The target is an ABM domain-containing protein from the Terrabacteria group, and the site considered here is a helical surface of mixed character. Greasy side chains lie beside acidic and amide-bearing ones, so a binder must bury apolar surface without leaving polar groups unsatisfied. The binder is a nanobody, a single antibody domain that reads its target through three loops (CDR1, CDR2 and CDR3) and, in this case, part of its framework. Residues are numbered sequentially along each chain as shown.

Target sequence: MSGPFIFAATYTIKSEKLEEARQRLKEIADLVETNEPRLIAFNFYLDEQRSKVTCVQVHPDAASMEFHMNVISEHLSRAFEWLDTVEGEQVYGTPTAALEAGLRQWAGPNGLTVMPVHEVGFTRTTVR

Starting binder sequence: QVQLQESGGGLVQPGGSLRLSCAASGSTISDYSVGWYRQAPGKQREPVAISTTSGEIYYAEPVKGRFTISRDNAQNKVYLQMNSLKPEDTAVYYCWLFNLATFPLSWGQGTQVTVSS

In silico complex, binder last:
Amino acid sequence: MSGPFIFAATYTIKSEKLEEARQRLKEIADLVETNEPRLIAFNFYLDEQRSKVTCVQVHPDAASMEFHMNVISEHLSRAFEWLDTVEGEQVYGTPTAALEAGLRQWAGPNGLTVMPVHEVGFTRTTVR
Amino acid sequence: QVQLQESGGGLVQPGGSLRLSCAASGSTISDYSVGWYRQAPGKQREPVAISTTSGEIYYAEPVKGRFTISRDNAQNKVYLQMNSLKPEDTAVYYCWLFNLATFPLSWGQGTQVTVSS
């Protein structure tokens, strides 16, 4: 069995859109929490001073990430109304061909880094 | 460019049924995740039912057991069978297509579903 499928990405927010970005991040997080019960962890980290946001996601598998792309598809289609650039994307785990193609398109010129093989580790299933 | 047209909405009493239909043109739906979203006044558009290209089907918790998504690749159509309708199901329903590899999203114009006495 493979380990978790992890996605991380950092984005630059348009300088005049920080307040809109905060609202959009909350809307995305609420939508994901409500509709993606398989998702293990989903968190945004905001650096207001540099107008940057990082999303870190922990999925049980690549299919969960594919489903996530569908759930947030409207937000993705409108993301560049408040985002400026995608600064980089990383995947830990093996994406399907379709998922990899979509993530590479989303990453644009800064690209997607894939570390496909889980060597060792664990994910706790019980909250302490 | 894919074009989507929804139909089948209307006014229905609680407990009733409707079948929504979405006709696609400009490309085959077999290459897309397909589904239905809805938007009630004052809320963001939310997923109702999704059929992915990998064959997975998702239903939102409030509609599980009452709604059924299906697709007809030969006729290039997507359907949503809506049974045991409740006032809470009142919304504009949108058909959508999404292709992970090319990333473009297509929405229909929406069809109003109103569930009331």
């Amino acid at each position: 069995m493979s380990g978790p499928f992890i996605f991380a990405a950092t984005y630059t927010i348009k300088s005049e859109k920080l307040e809109e970005a905060r609202q959009r991040l909350k809307e995305i997080a609420d939508l994901v929490e409500t509709n993606e019960p398989r998702l293990i962890a989903f968190n945004f980290y905001l650096d207001e001073q540099r107008s940057k946001v990082t999303c870190v996601q922990v999925h049980p598998d690549a299919a969960s990430m594919e489903f996530h792309m569908n759930v947030i598809s409207e937000h993705l289609s409108r993301a560049f109304e408040w985002l400026d650039t995608v600064e980089g994307e990383q995947v830990y785990g093996t994406p399907t061909a379709a998922l990899e193609a979509g993530l590479r398109q989303w990453a644009g010129p800064n690209g997607l880094t894939v570390m496909p093989v889980h060597e060792v580790g664990f994910t706790r299933t019980t909250v302490r | 460019q894919v074009q989507l047209q929804e139909s089948g909405g209307g006014l229905v009493q609680p407990g009733g049924s409707l079948r929504l239909s979405c006709a696609a043109s400009g490309s085959t739906i077999s290459d897309y995740s397909v589904g239905w979203y809805r938007q009630a006044p004052g809320k963001q558009r939310e997923p109702v039912a999704i059929s992915t290209t990998s064959g997975e089907i998702y239903y939102a918790e409030p509609v599980k057991g009452r709604f059924t998504i299906s697709r007809d690749n030969a006729q290039n159509k997507v359907y949503l069978q809506m049974n045991s309708l409740k006032p809470e199901d009142t919304a504009v329903y949108y058909c959508w297509l999404f292709n992970l590899a090319t990333f473009p999203l297509s929405w229909g114009q929406g069809t109003q579903v109103t569930v009331s006495s």

In the starting model, the binder's CDR3 residues F98, L100, F103 and L105 lay against the target's apolar patches, among them M69, L76 and W106. CDR1 residue S33 hydrogen-bonded to target N70, while framework residues Q44 and R45 engaged target E27, H75 and E74. Swaps were tried singly, each on the best design so far, the incumbent. Every structure here, and every verdict on binding, came from computation and not from experiment.

The first variant carried P104L, in the binder's CDR3. It was predicted to outperform the starting design by a large margin, and became the incumbent. The contacts do not explain why: neither P104 nor L104 had a steady partner on the target, and the model even lost the salt bridge from R45 to target E74 and the packing of F98 on target M69. Leucine lacks proline's rigid ring, so the loop may have settled more easily, but that is only an inference.

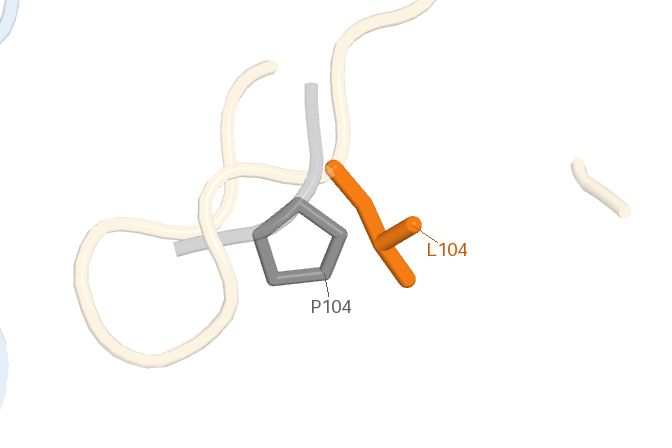
P104L in close-up, with the old side chain in gray and the new one in orange; target residues would be blue, but none is close enough to be drawn. These views use one predicted model apiece and draw its polar contacts as dashes; the description keeps to bonds found in a majority of the models.

F98R replaced a CDR3 phenylalanine with arginine. By the model's reckoning it was a clear loser for binding the target, far below the incumbent, which stayed in place. F98 had packed on target N70 and S73; with R98 the model found no arrangement it could trust. Arginine brings a positive charge and no aromatic ring, which probably made it a poor substitute on this surface.

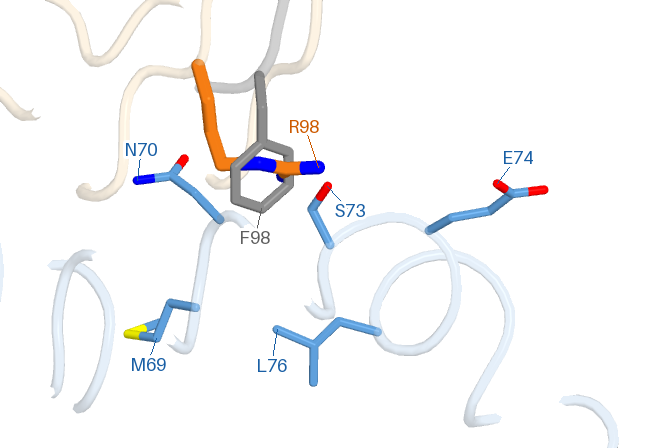
F98R beside target residues M69, N70, S73, E74 and L76.

S33N exchanged one small polar residue for another in CDR1. The swap was predicted to help binding greatly, and this variant became the new incumbent. S33 had hydrogen-bonded to target N70, and N33 did the same. Around it, Q44 gained packing on target L31, R45 regained its salt bridge with target E74 and F98 its packing on M69, while W96 lost packing on S73. Asparagine's longer amide side chain may have held N70 in a way that suited the neighbouring contacts better.

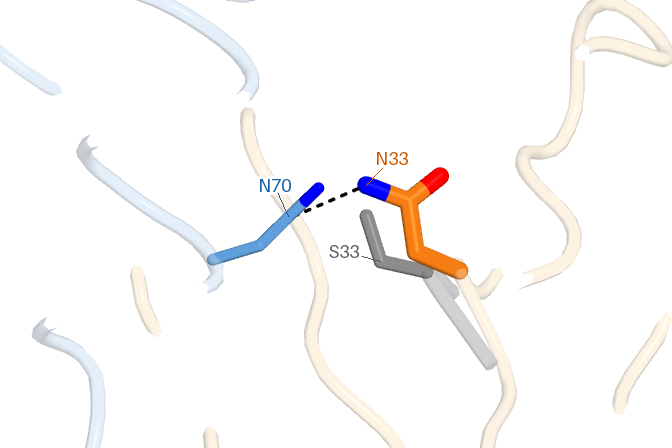
S33N and its partner on the target, N70.

I50M altered the middle of the binding surface, in CDR2. Predicted binding strength was much lower than for the incumbent, which was kept. I50 had made only light contact with target F67 and N70, yet with M50 no reliable complex emerged. Both side chains are apolar, so loss of greasiness cannot be the reason; methionine's longer, more flexible chain may have fitted less well than compact isoleucine.

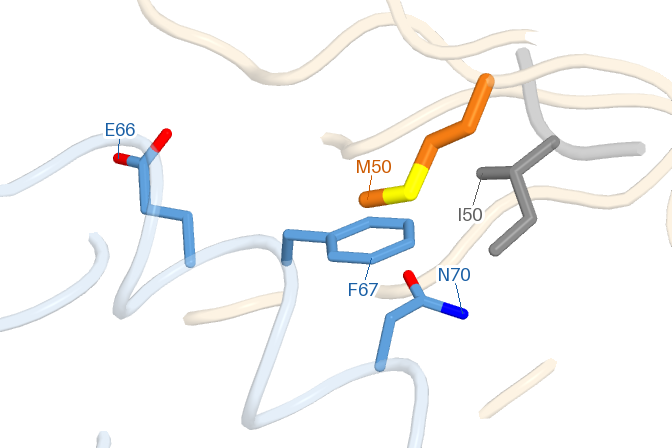
I50M near target residues E66, F67 and N70.

W96K put a lysine in place of a CDR3 tryptophan. The result was probably a much worse binder, according to the computation, and the incumbent stood. W96 had packed on target N70 and hydrogen-bonded to S73. K96 kept the bond to S73 and added one to the backbone of N70, but the packing on N70 was gone. Elsewhere, N33, I50 and S54 gained contacts, while Q44 lost its hold on target E27 and L31. Hydrogen bonds from a slim, charged chain apparently did not make up for the broad aromatic surface.

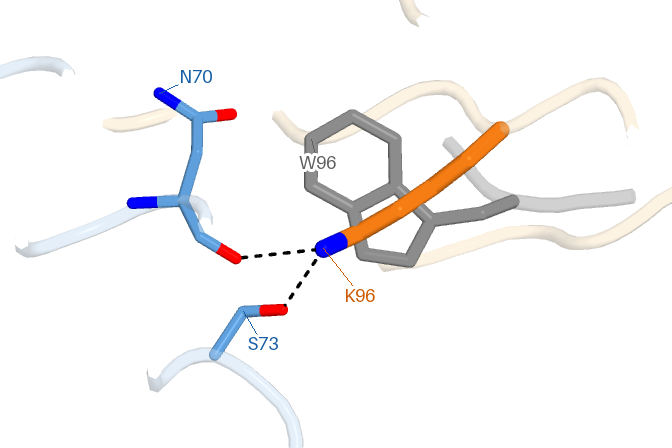
W96K with target residues N70 and S73.

A101S added a hydroxyl to a small CDR3 residue. Relative to the incumbent, predicted binding moved neither up nor down, and the design was not carried forward. The binder's A101 had packed on target A98 and shared a backbone-to-backbone hydrogen bond with target G102. S101 kept that bond but lost the packing. The bond does not depend on the side chain's chemistry, which may be why so modest a change passed unnoticed.

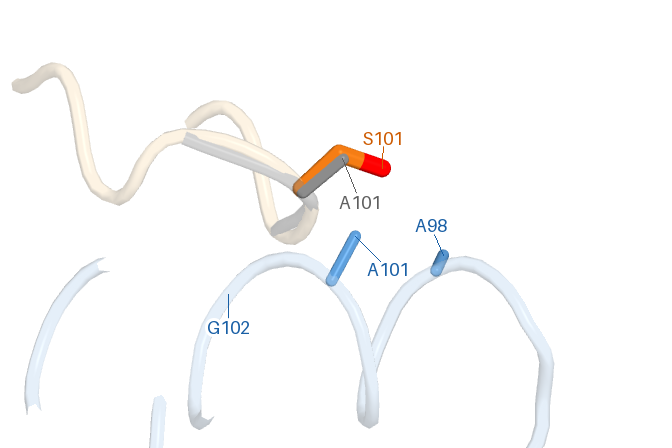
A101S with target residues A98, A101 and G102.

L100V shortened an apolar CDR3 side chain. The variant was predicted to match the incumbent, which was retained. L100 had packed on target E66, M69, A98 and L99; V100 kept all of these except M69, and nearby F103 lost its packing on target L103. Valine is smaller but still apolar, which probably preserved enough of the buried surface.

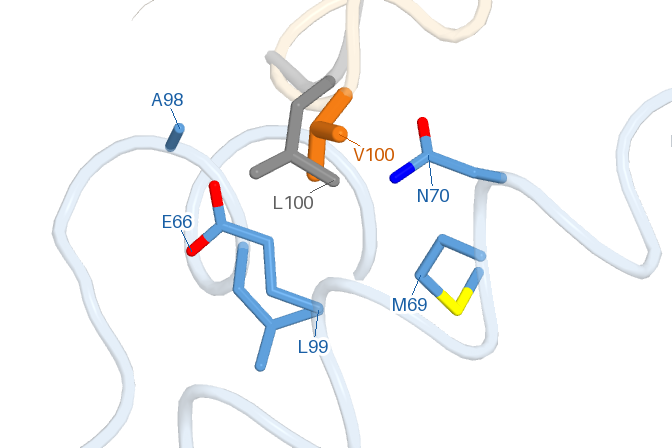
L100V among target residues E66, M69, N70, A98 and L99.

F98I tested an aliphatic side chain at a position already probed with arginine. I'd call it, on the model's evidence, a loser for binding the target, and by a wide margin; the incumbent remained. F98 now packed on target M69, N70 and S73, but I98 gave no dependable pose. Isoleucine is apolar and uncharged, so charge alone does not account for failure here. What arginine and isoleucine both lack is the flat aromatic ring, which is probably what this spot uses.

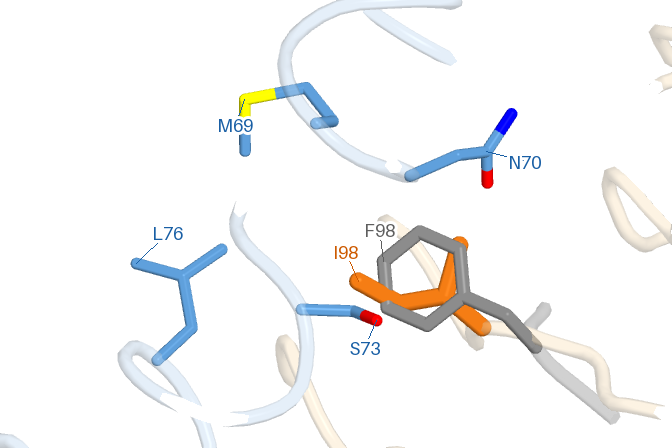
F98I beside target residues M69, N70, S73 and L76.

A101E introduced a negative charge and a longer side chain into CDR3. It was predicted neither to help nor to hurt binding, and the incumbent was kept. E101 preserved the packing on target A98 and the backbone bond to target G102, and added packing on the target's own A101. The longer chain seems to have been accommodated without disturbing its surroundings.

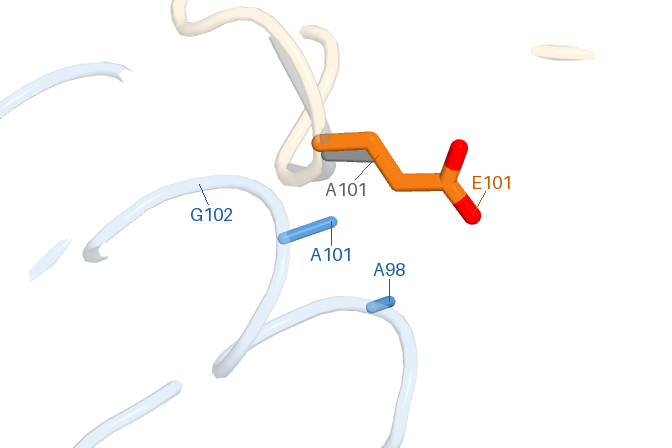
A101E with target residues A98, A101 and G102.

A101Q placed a side chain of similar length, but uncharged, at the same position. Predicted binding strength was plainly lower than for the incumbent, which held its place. Like E101, Q101 packed on target A98 and A101, but the backbone bond to target G102 disappeared. Q44 also lost L31, F98 lost M69 and L100 lost L99. Length alone cannot be to blame, since glutamate was tolerated; the lost backbone bond is the likelier clue, though why glutamine broke it is unclear.

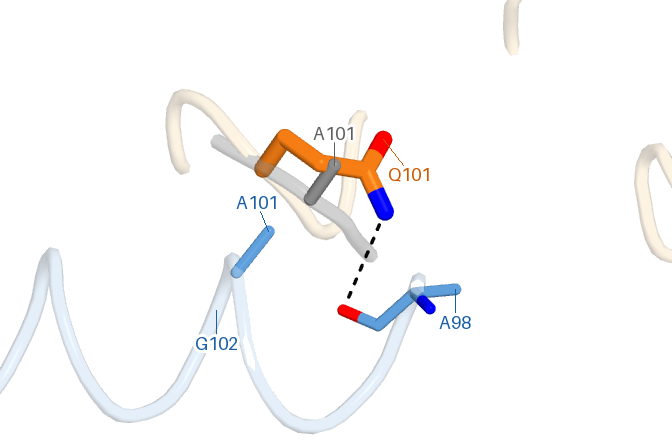
A101Q with target residues A98, A101 and G102.

T102F put a large aromatic ring at the next position along CDR3. It was probably a worse binder, the model indicated, and the incumbent stayed. T102 had used its backbone to hydrogen-bond to target Q105; F102 barely met that residue. The bond between the binder's A101 and target G102 was also lost, as was the packing of F103 on M69 and G102. The bulky ring may have pushed the loop away from a position where its backbone did the work.

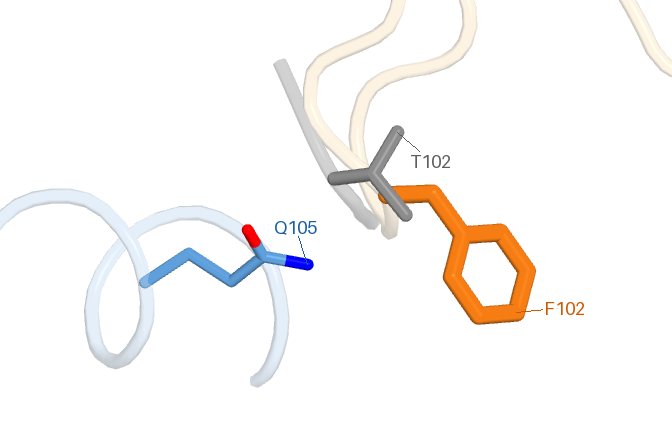
T102F near target residue Q105.

I50Y brought a bulky aromatic residue into CDR2. Relative to the incumbent, predicted binding moved sharply downward, and the design was set aside. Y50 packed on target F67, where I50 had made only light contact, but the whole binder shifted. N33 exchanged its bond to N70 for one to E66, Y37 lost its bond to the backbone of N70, and Q44 its bond to the backbone of E27. There was probably too little room for the ring in the original arrangement.

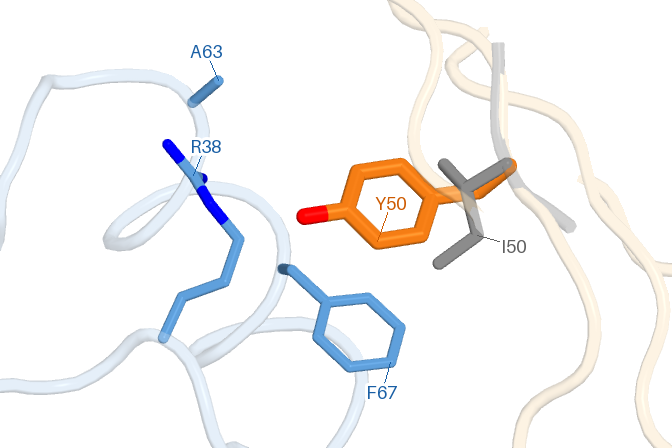
I50Y with the old binder laid onto the new pose, beside target residues R38, A63 and F67.

L105F enlarged an apolar residue near the end of CDR3. This variant was predicted to underperform the incumbent badly, so the incumbent remained. L105 had packed on target S73 alone, whereas F105 reached S73, E74 and S77. Yet Q44 lost its backbone bond to target E27 and its packing on E27 and L31. A larger side chain here may have gained local contact at the expense of the framework's grip.

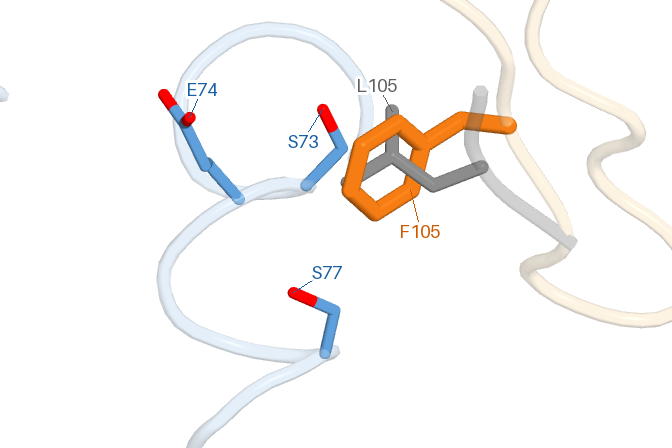
L105F with target residues S73, E74 and S77.

I50N replaced the CDR2 isoleucine with a polar amide. The computation marked it as a loser for binding the target, far behind the incumbent, which was not displaced. N50 packed on target F67, but Q44 again lost its contacts with E27 and L31. Asparagine's polarity probably suits this apolar neighbour poorly. Methionine, tyrosine and asparagine had now all failed here, so isoleucine's compact, greasy shape seems to matter more than its few contacts suggest.

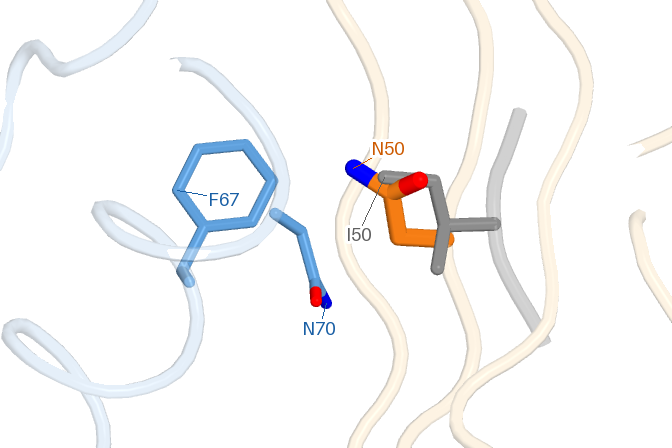
I50N with target residues F67 and N70.

L105Y offered a ring bearing a hydroxyl. It was predicted to hurt binding severely, and the incumbent was kept. Y105 gained a hydrogen bond to target S77 and packed on it, but gave up L105's packing on S73; I50 gained packing on F67. The new polar bond evidently did not rescue the swap. As with phenylalanine, the ring's bulk is a plausible cause.

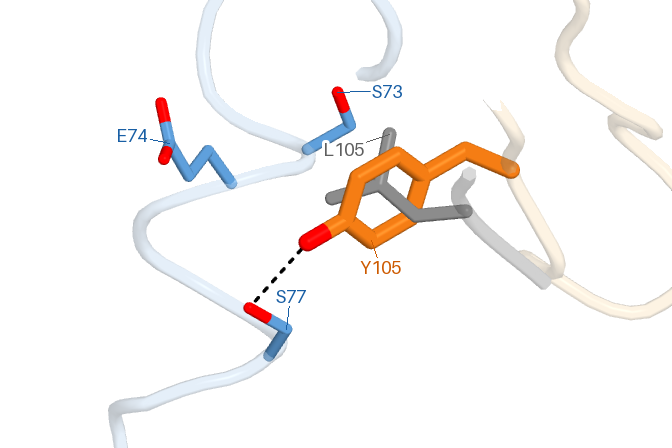
L105Y with target residues S73, E74 and S77.

F103R exchanged a CDR3 phenylalanine for arginine. Predicted binding strength was plainly lower than for the incumbent, which was retained. F103 had packed on target M69, L76, G102, L103 and W106; R103 kept only L76 and W106. W96 and L105 gained small contacts, while Q44, F98 and L100 each lost one. A charged side chain probably pays a price for lying against so greasy a patch.

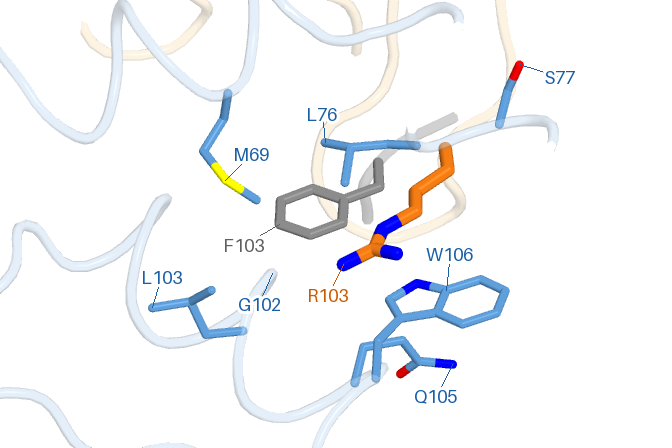
F103R among target residues M69, L76, S77, G102, L103, Q105 and W106.

The overall best design was therefore the starting nanobody with P104L + S33N, predicted to bind far better than the original.

Final binder sequence: QVQLQESGGGLVQPGGSLRLSCAASGSTISDYNVGWYRQAPGKQREPVAISTTSGEIYYAEPVKGRFTISRDNAQNKVYLQMNSLKPEDTAVYYCWLFNLATFLLSWGQGTQVTVSS

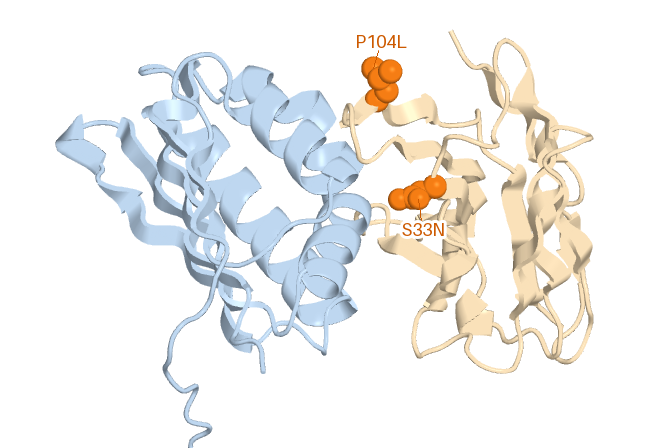
The whole final complex, with the target in pale blue, the binder in pale orange and the side chains that differ from the start as orange spheres.

For this target, the predictions favor a CDR3 that presents apolar and aromatic surface. Position 98 wants phenylalanine: neither charge nor an aliphatic chain replaced it. Positions 96 and 103 favor their aromatic residues over the one basic swap tried at each. Position 100 accepts leucine or valine, while 105 favors leucine over larger rings. At 101 and 102 the backbone bonds to target G102 and Q105 deserve protection; 101 tolerated alanine, serine and glutamate but not glutamine, and 102 did poorly with phenylalanine. Leucine is favored over proline at 104, for reasons the contacts leave open.

Outside CDR3, position 33 favors asparagine, facing target N70, and position 50 wants isoleucine, with flexible, bulky and polar replacements all best avoided. The framework contacts of Y37, Q44 and R45 with target N70, E27, H75 and E74 look worth keeping, although those residues were never varied themselves. Above all, a new local contact is a poor guide on its own: several swaps gained one and were still predicted to bind far worse.